# Nanobody substitutions against a Toprim domain-containing protein

The surface this nanobody covers lies mostly toward the C-terminal end of a Toprim domain-containing protein from Aneurinibacillus. A loop bearing an arginine and a proline runs into a helix with an exposed glutamate, and beside them sit the hydrophobic last residues of the chain.

Target sequence: MGKVIIVEGKTDKKRLEKVIAEPVEIICTHGTLSTGKLEDIYHRTGDCDVYIFVDEDASGKKLRSQLKHEFPNAYHLYTRRSYTEIARTPYEYLMKILRDAHIEVNEAVIL

Starting nanobody: QVQLVESGGGLVQTGDSLRLSCAASGRTLSDYAMGWFRQAPGKERELVAAISWSGAYTYYADFAKGRFTISRDNAKNMLYLRMSSLKPEDTAVYYCAAIDPTGPIRDEDNVLYWGQGTQVTVSS

Predicted starting complex, target first:
């Protein structure tokens, strides 16, 4: 019932916080996954549905692969390669991604 | 770079209708939210209408509601403004604008590219 989204950085987190219209914890990895970071993420995810939403570049793909290994039941969210970053994804496209994953969104941010 | 060229302006009488068009070159309009702004002599430029990236969301200034309709045709790379029941106070230069779709479509600060403008003059 609870939801957690794992993103790369604070910019991604801030953008999702503007768009999401329900309680969701957003965790930043801030780069490479260490054992300590992974332990912290495990503690914060608990029994929540876990979503992995990272940038569509080389570092993001590597991070997604590591997270997929550690959270095999996680849902995966993708933006277009042409946008690359969550921060550069149009609000409407970002909202489509989130809605398709059954995450409530705030349409007012478009206007 | 996007180049925006407006057309369809001119001299009309009170009560007339006009359709403004905006053609884009360089990049496809489908990458942008779009808007129409206007500026009368000696006044600040003001938003007339805006339309989201997909076309699903529109905004109209109060003076435009019920009289003006913004639309887009991404296949033809065109933006339109249908203006009806024109009044002398609608006299202005009308500008096509490409708006950063990663921000609010109402915010002039999010305009990335401006057209050269087309004059609309409404006589009494």
């Amino acid at each position: 019932m609870g939801k957690v989204i794992i993103v790369e950085g604070k910019t991604d987190k801030k953008r999702l916080e503007k768009v999401i219209a329900e309680p969701v914890e957003i965790i930043c990895t801030h780069g490479t996954l260490s054992t300590g970071k992974l332990e912290d993420i495990y503690h914060r995810t608990g029994d929540c549905d876990v979503y992995i939403f990272v940038d569509e570049d080389a570092s993001g793909k590597k991070l997604r692969s590591q997270l997929k290994h550690e959270f095999p039941n996680a849902y995966h969210l993708y933006t277009r390669r042409s946008y690359t970053e969550i921060a550069r994804t149009p609000y409407e496209y970002l909202m489509k991604i989130l809605r398709d994953a059954h995450i409530e969104v705030n349409e007012a941010v478009i206007l | 770079q996007v180049q925006l060229v407006e057309s369809g302006g001119g001299l009309v009488q009170t009560g007339d209708s006009l359709r403004l068009s905006c053609a884009a070159s360089g990049r496809t309009l489908s990458d942008y939210a779009m808007g129409w702004f206007r500026q009368a002599p000696g006044k600040e430029r003001e938003l007339v209408a805006a339309i989201s990236w997909s076309g699903a969301y529109t905004y109209y200034a109060d003076f435009a509601k019920g009289r003006f309709t913004i639309s887009r045709d991404n296949a033809k790379n065109m933006l339109y403004l249908r203006m009806s029941s024109l009044k002398p106070e609608d006299t202005a230069v009308y500008y096509c604008a490409a708006i950063d779709p990663t921000g609010p479509i109402r915010d002039e600060d999010n305009v990335l590219y401006w057209g050269q403008g087309t004059q609309v003059t409404v006589s009494s």

Numbering is sequential along each chain, with no antibody scheme applied. The binder's CDR2 gathers around the target's helical E92, while CDR3 stretches from the target's R15 and R88 across P90 and Y91 to I110 and L111. All structures and outcomes here are model predictions, and none has been tested experimentally. Each trial modifies the incumbent, the best design so far.

## Trial 1: G to M at position 103, P to M at position 104

These two methionines are predicted to destabilize the complex severely. In the binder's CDR3, G103 only grazes the target's Y91 and I110, and P104 brushes those along with V109 and L111. The variant cannot be placed reliably on the target. Glycine and proline often shape a loop, so their value may lie in the backbone.

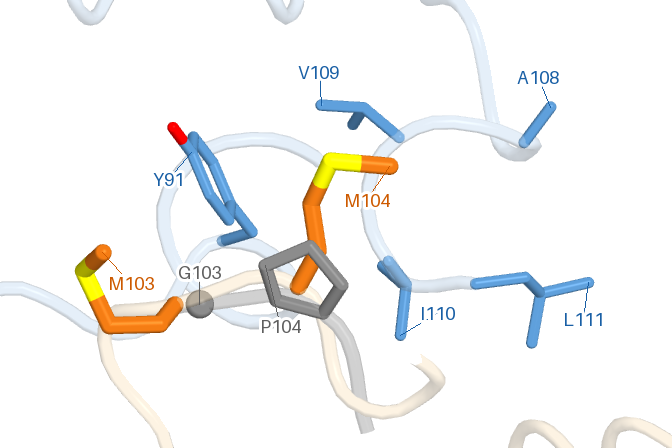
G to M at position 103 and P to M at position 104 near target Y91, I110 and L111, with old side chains gray, new ones orange and target residues blue. Only one of the repeated predictions is pictured each time, with dashes for its possible hydrogen bonds; the description keeps to bonds found in a majority of the models.

## Trial 2: T to S at position 102, P to S at position 104

In the modelled complex, the double serine variant binds far less favorably than the incumbent. The binder's T102 rests against the target's R88 and hydrogen bonds through its backbone to R15. Serine removes a methyl group there and loosens the backbone at 104. Either could explain why no clear binding mode emerges.

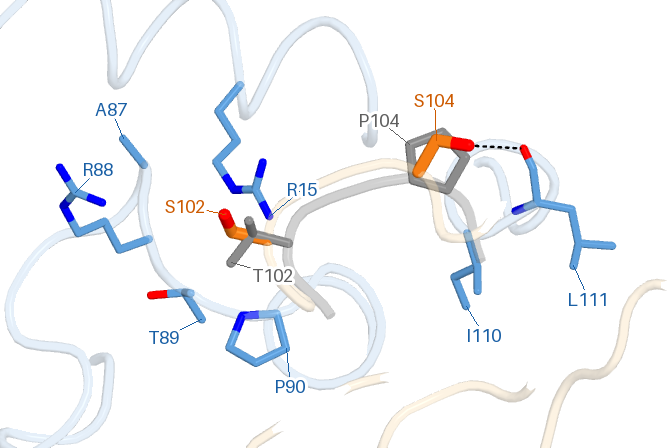
T to S at position 102 and P to S at position 104, with target R15, R88, I110 and L111.

## Trial 3: I to W at position 105

Tryptophan here sharply weakens predicted affinity. The binder's I105, in CDR3, forms a backbone-to-backbone hydrogen bond with the target's I110 and lies against L111. With only this substitution, the model loses any convincing fit. The large ring may keep the two backbones from meeting.

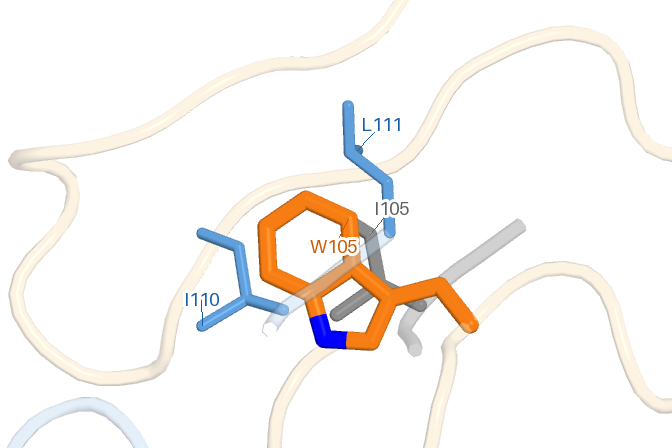
I to W at position 105 beside target I110 and L111.

## Trial 4: S to T at position 54, P to L at position 101

Given this pair, the nanobody is expected to bind much worse. Its S54, in CDR2, hydrogen bonds to the target's E92 through both backbone and side chain. Its P101, in CDR3, sits against P90 and pairs backbones with Y91. The variant has no dependable placement, so the loss cannot be traced to either site.

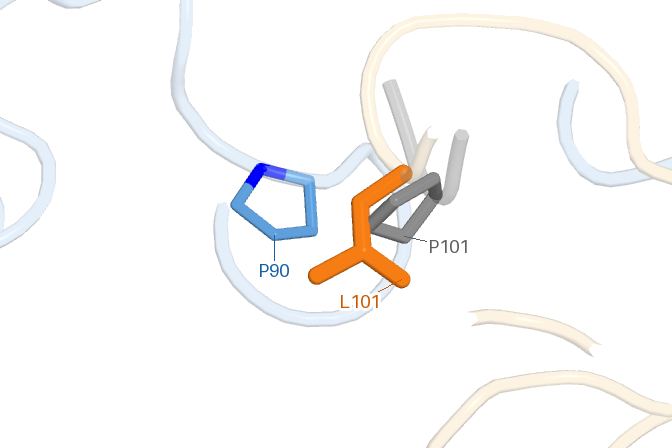
P to L at position 101 beside target P90.

## Trial 5: Y to L at position 57, T to L at position 102

The two leucines hurt predicted binding badly, leaving the arrangement of the complex uncertain. The binder's Y57, in CDR2, lies across the target's E92, E107 and I110 and hydrogen bonds to E107. Leucine cannot supply that bond, and at 102 it puts a purely hydrophobic side chain by the target's arginines. Both are plausible costs.

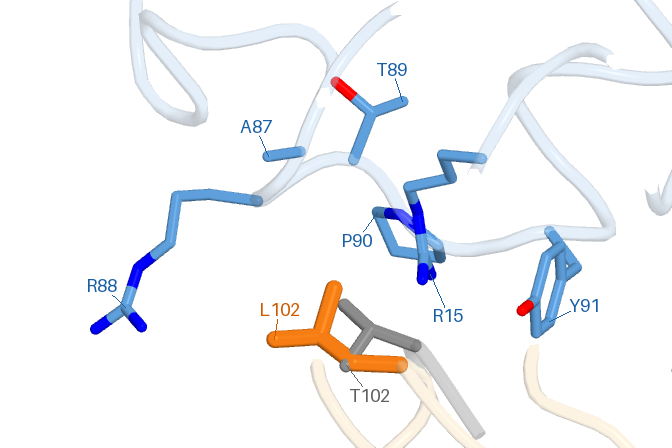
T to L at position 102 near target R15, R88 and P90.

## Trial 6: P to S at position 104, I to N at position 105

These substitutions greatly weaken computed binding. The binder's P104 and I105 present a nonpolar face to the target's I110 and L111. Serine and asparagine make that face polar, which probably suits the hydrophobic chain end poorly, though the model offers no trustworthy structure to check.

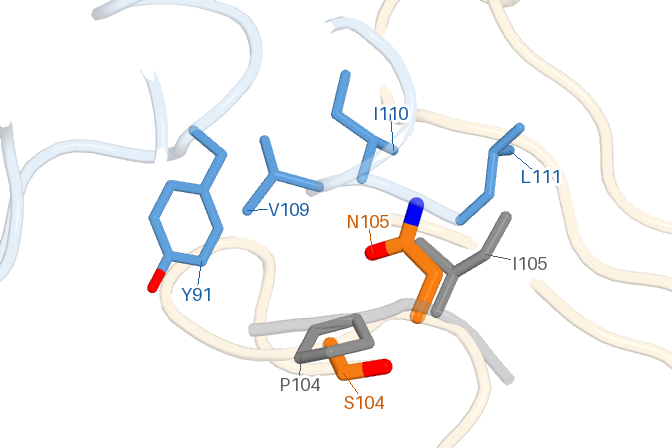
P to S at position 104 and I to N at position 105, with target Y91, V109, I110 and L111.

## Trial 7: Y to K at position 57, R to A at position 106

The predicted outcome is a much less stable complex, with no well-defined orientation. Lysine might seem a match for the target's E92 and E107, but it gives up the broad ring that the binder's Y57 lays on them. In CDR3, alanine also removes most of the R106 side chain that leans on the target's L111.

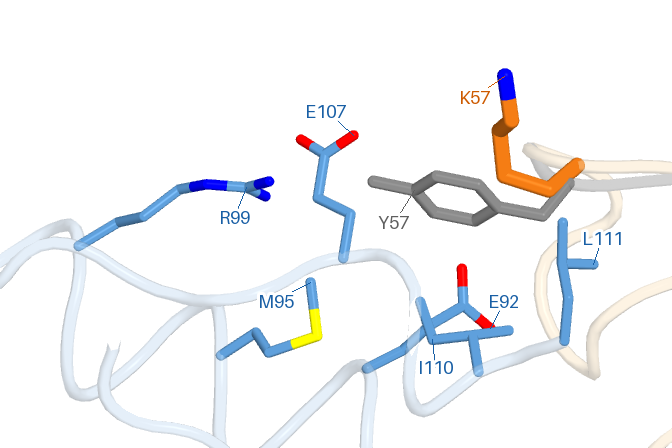
Y to K at position 57, laid onto the earlier design's pose, near target E92, R99, E107 and I110.

## Trial 8: S to T at position 52, D to A at position 100

This variant binds far less favorably than the incumbent in the model, which cannot position it with confidence. The binder's S52, in CDR2, hydrogen bonds to the target's E92, and D100, in CDR3, forms a salt bridge with R88. Alanine cannot make that bridge, while threonine may crowd the glutamate.

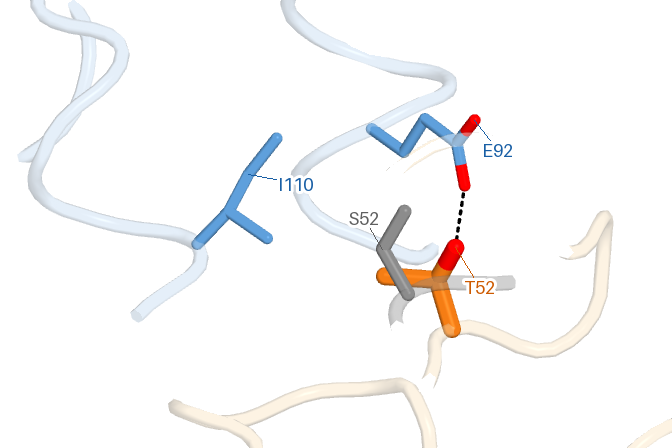
S to T at position 52 near target E92 and I110.

## Trial 9: S to G at position 52, P to V at position 101

Predicted affinity falls steeply with this pair. Glycine removes the hydroxyl that the binder's S52 offers the target's E92, and valine replaces the ring resting on P90. No reliable complex results, and the two effects cannot be separated.

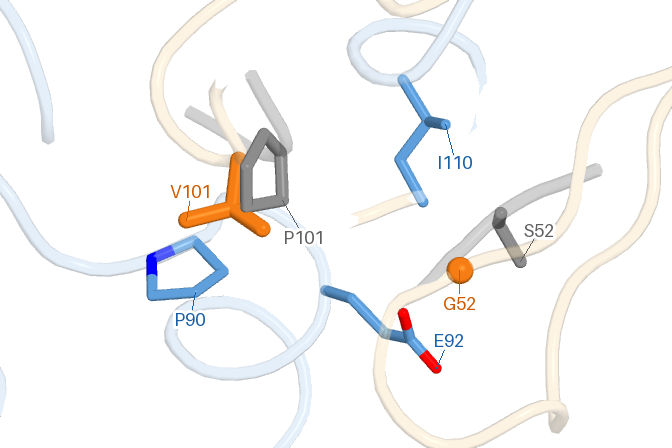
S to G at position 52 and P to V at position 101, with target P90, E92 and I110.

## Trial 10: P to R at position 101, P to Y at position 104

With these substitutions, the nanobody is expected to bind far worse. Both CDR3 prolines, one against the target's P90 and one skimming Y91 and the chain end, give way to large side chains. Crowding or a reshaped loop could be why the variant finds no credible fit.

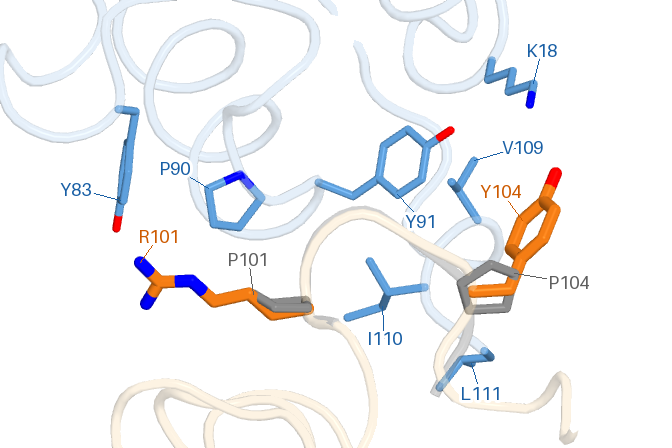
P to R at position 101 and P to Y at position 104, with target P90, Y91, I110 and L111.

## Trial 11: D to E at position 100, P to W at position 101

This change does major harm to predicted binding, and the binder's placement becomes uncertain. Glutamate keeps the charge that D100 directs at the target's R88 but lengthens its reach, while tryptophan adds considerable bulk by P90. Keeping the charge is evidently not enough in this combination.

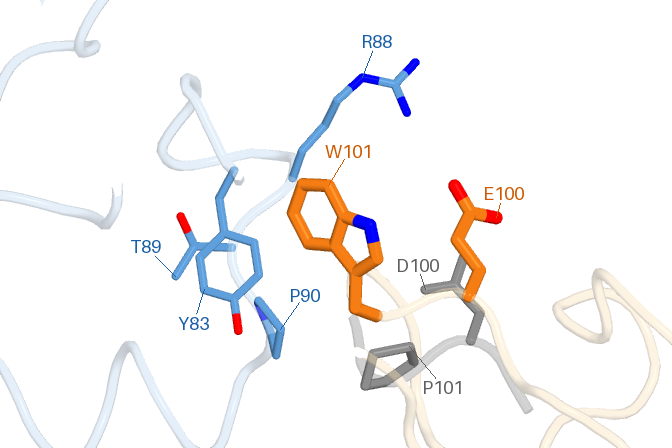
D to E at position 100 and P to W at position 101, with target Y83, R88 and P90.

## Trial 12: S to D at position 54, P to E at position 101

The two acidic residues weaken modelled binding drastically. Aspartate swaps the binder's S54 hydroxyl, a hydrogen-bond donor to the target's E92, for a charge likely to repel it. Glutamate replaces the proline against P90. With no firm structure for the variant, repulsion remains an inference.

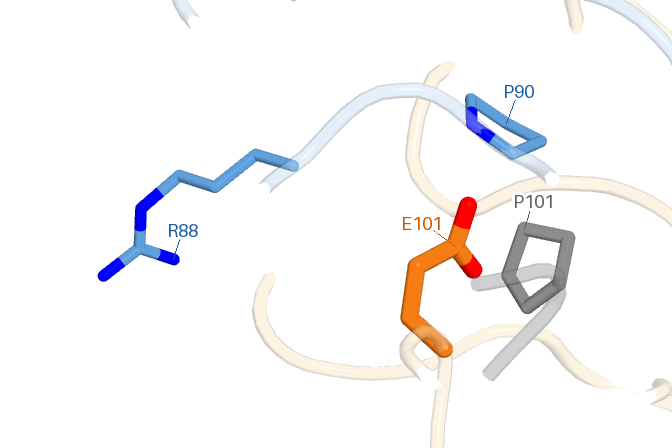
P to E at position 101 near target R88 and P90.

## Trial 13: W to I at position 53, T to N at position 102

This pair leaves the predicted stability of the complex about the same. The binder's W53, in CDR2, lies against the target's E92 and Y93. Isoleucine contacts P90 instead and keeps the backbone hydrogen bond to E92. N102 touches and hydrogen bonds to the target's R15, replacing T102's backbone bond to R15 and its contact with R88.

Elsewhere, the binder's I105 gains packing against I110, while P101 loses its backbone bond with Y91. Gains and losses appear to cancel, and the starting design remains the incumbent.

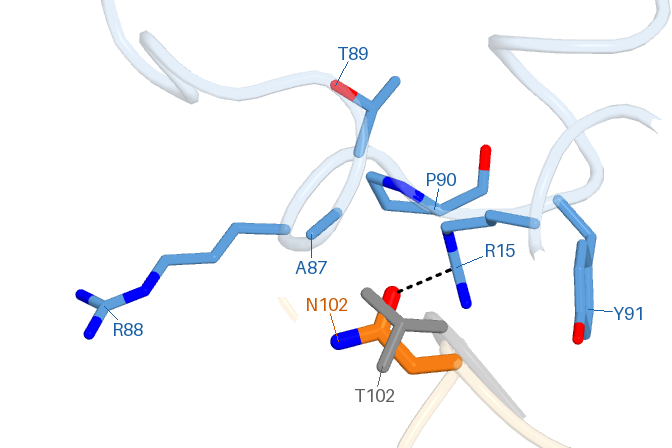
T to N at position 102 near target R15, R88 and P90.

## Trial 14: G to D at position 103

The aspartate variant binds far less favorably in the model and has no reliable orientation. The binder's G103 makes only glancing contact with the target's Y91 and I110, too little to explain the loss. As methionine here also accompanies a large drop, the loop may need glycine's small size or backbone freedom.

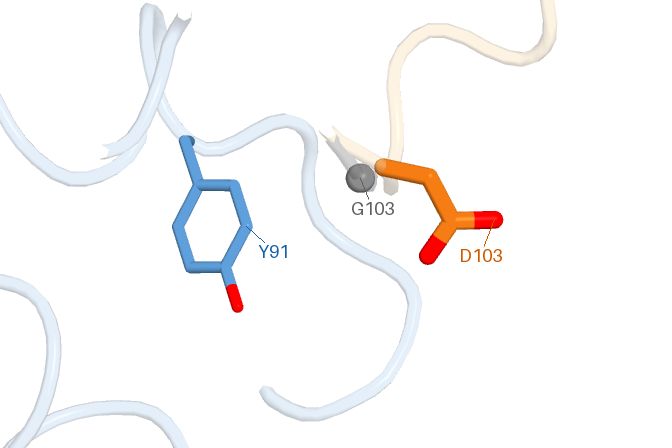
G to D at position 103 beside target Y91.

## Trial 15: S to G at position 54, A to N at position 56

Together, these CDR2 substitutions improve predicted affinity. G54 gives up serine's side-chain hydrogen bond to the target's E92 but keeps the backbone one. Position 56, where alanine hardly reaches E92, now bonds to it through both backbone and asparagine side chain. The binder's W53 loses its backbone bond to E92, and I105 gains contact with I110.

The rearranged donors may hold the glutamate better, though neither substitution is tested alone. Both carry forward into the new incumbent.

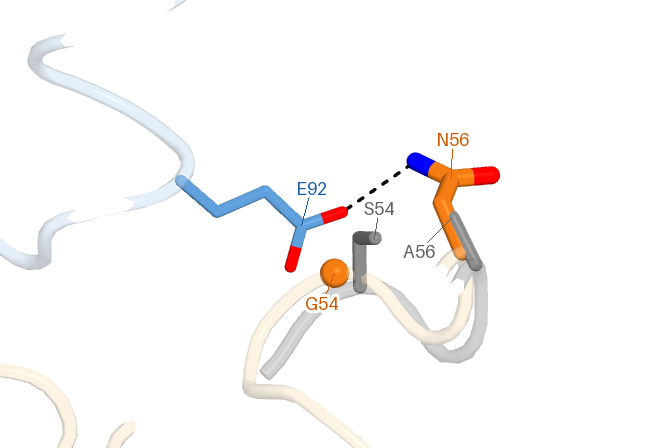
S to G at position 54 and A to N at position 56 around target E92.

## Trial 16: W to M at position 53

Given methionine here, the nanobody is expected to bind better. In the incumbent, W53 rests on the target's P90, E92 and Y93. M53 keeps only the packing on P90 but recovers the backbone hydrogen bond to E92. A slimmer side chain may let CDR2 settle closer, consistent with I53 also making that bond. M53 joins the incumbent.

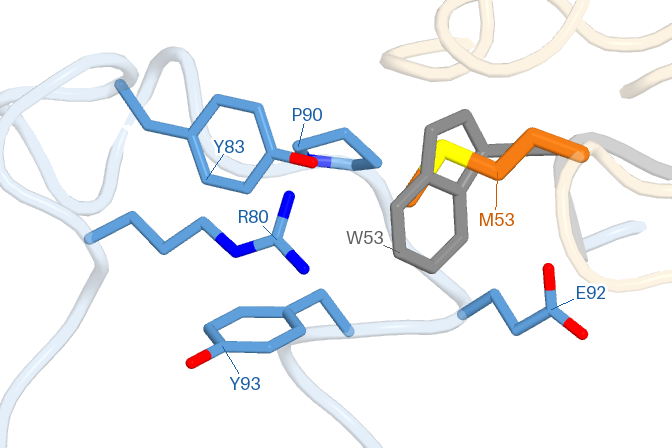
W to M at position 53 near target P90, E92 and Y93.

## Trial 17: G to Y at position 54, P to E at position 101

This pair helps predicted binding and becomes the incumbent. The binder's Y54 keeps the backbone bond to the target's E92 and adds a ring against E92 and Y93. E101 retains proline's contact with P90 and backbone pairing with Y91, reaches I110, and hydrogen bonds to the backbone of E92, although it brings a like charge close to that residue. The binder's D31, in CDR1, gains a salt bridge with R80, and M53 now touches E92.

E101 also appears in trial 12, paired with D54 in an earlier background, where predicted binding collapses. Its effect seems to depend on its surroundings, and the gain here belongs to the pair.

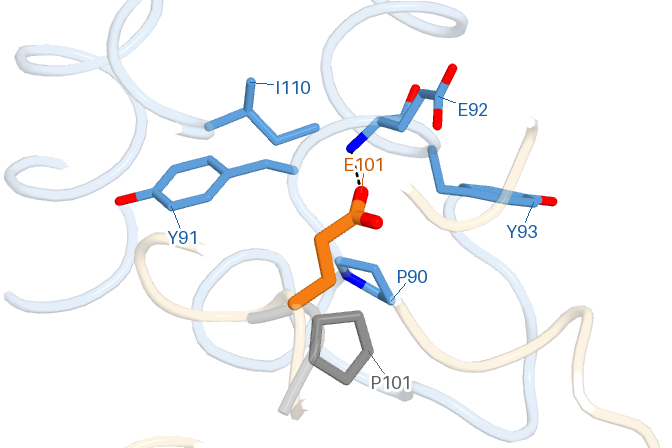
P to E at position 101 with target P90, Y91, E92, Y93 and I110.

## The final design

The best design overall is that of trial 17, carrying M53, Y54, N56 and E101. It is predicted to bind far better than the start, with moderate confidence in the modelled interface.

Final sequence: QVQLVESGGGLVQTGDSLRLSCAASGRTLSDYAMGWFRQAPGKERELVAAISMYGNYTYYADFAKGRFTISRDNAKNMLYLRMSSLKPEDTAVYYCAAIDETGPIRDEDNVLYWGQGTQVTVSS

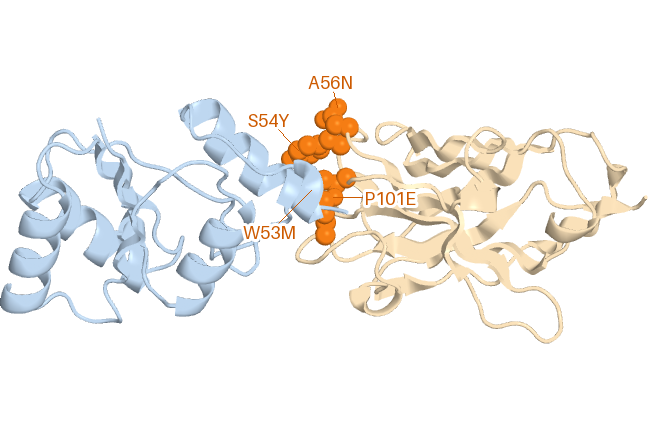
The whole final complex, with the target pale blue, the binder pale orange and side chains that differ from the start as orange spheres.

## What this target wants from a binder

The predictions favor surrounding the target's E92 with neutral hydrogen-bond donors, supplied here by the binder's S52, N56 and the backbone at 53 and 54. They favor flexible, nonpolar methionine at 53 against P90. The final design also uses aromatic rings at 54, against Y93, and at 57, where tyrosine hydrogen bonds to R99 and E107.

Acidic side chains at binder positions 31 and 100 meet the target's R80 and R88. Position 101 pairs its backbone with Y91 as either proline or, in the right setting, glutamate. A small polar residue at 102 reaches R15, while aliphatic I105 and the long side chain of R106 cover the hydrophobic chain end.

The clearest substitutions to avoid are aspartate at 103 and tryptophan at 105, each predicted to be very damaging alone. Replacing S52, Y57, D100, P104 or R106, or putting aspartate at 54, also looks risky, though that evidence comes only from pairs. Overall, the predictions favor keeping CDR3 intact from 103 to 106 while refining CDR2 around E92.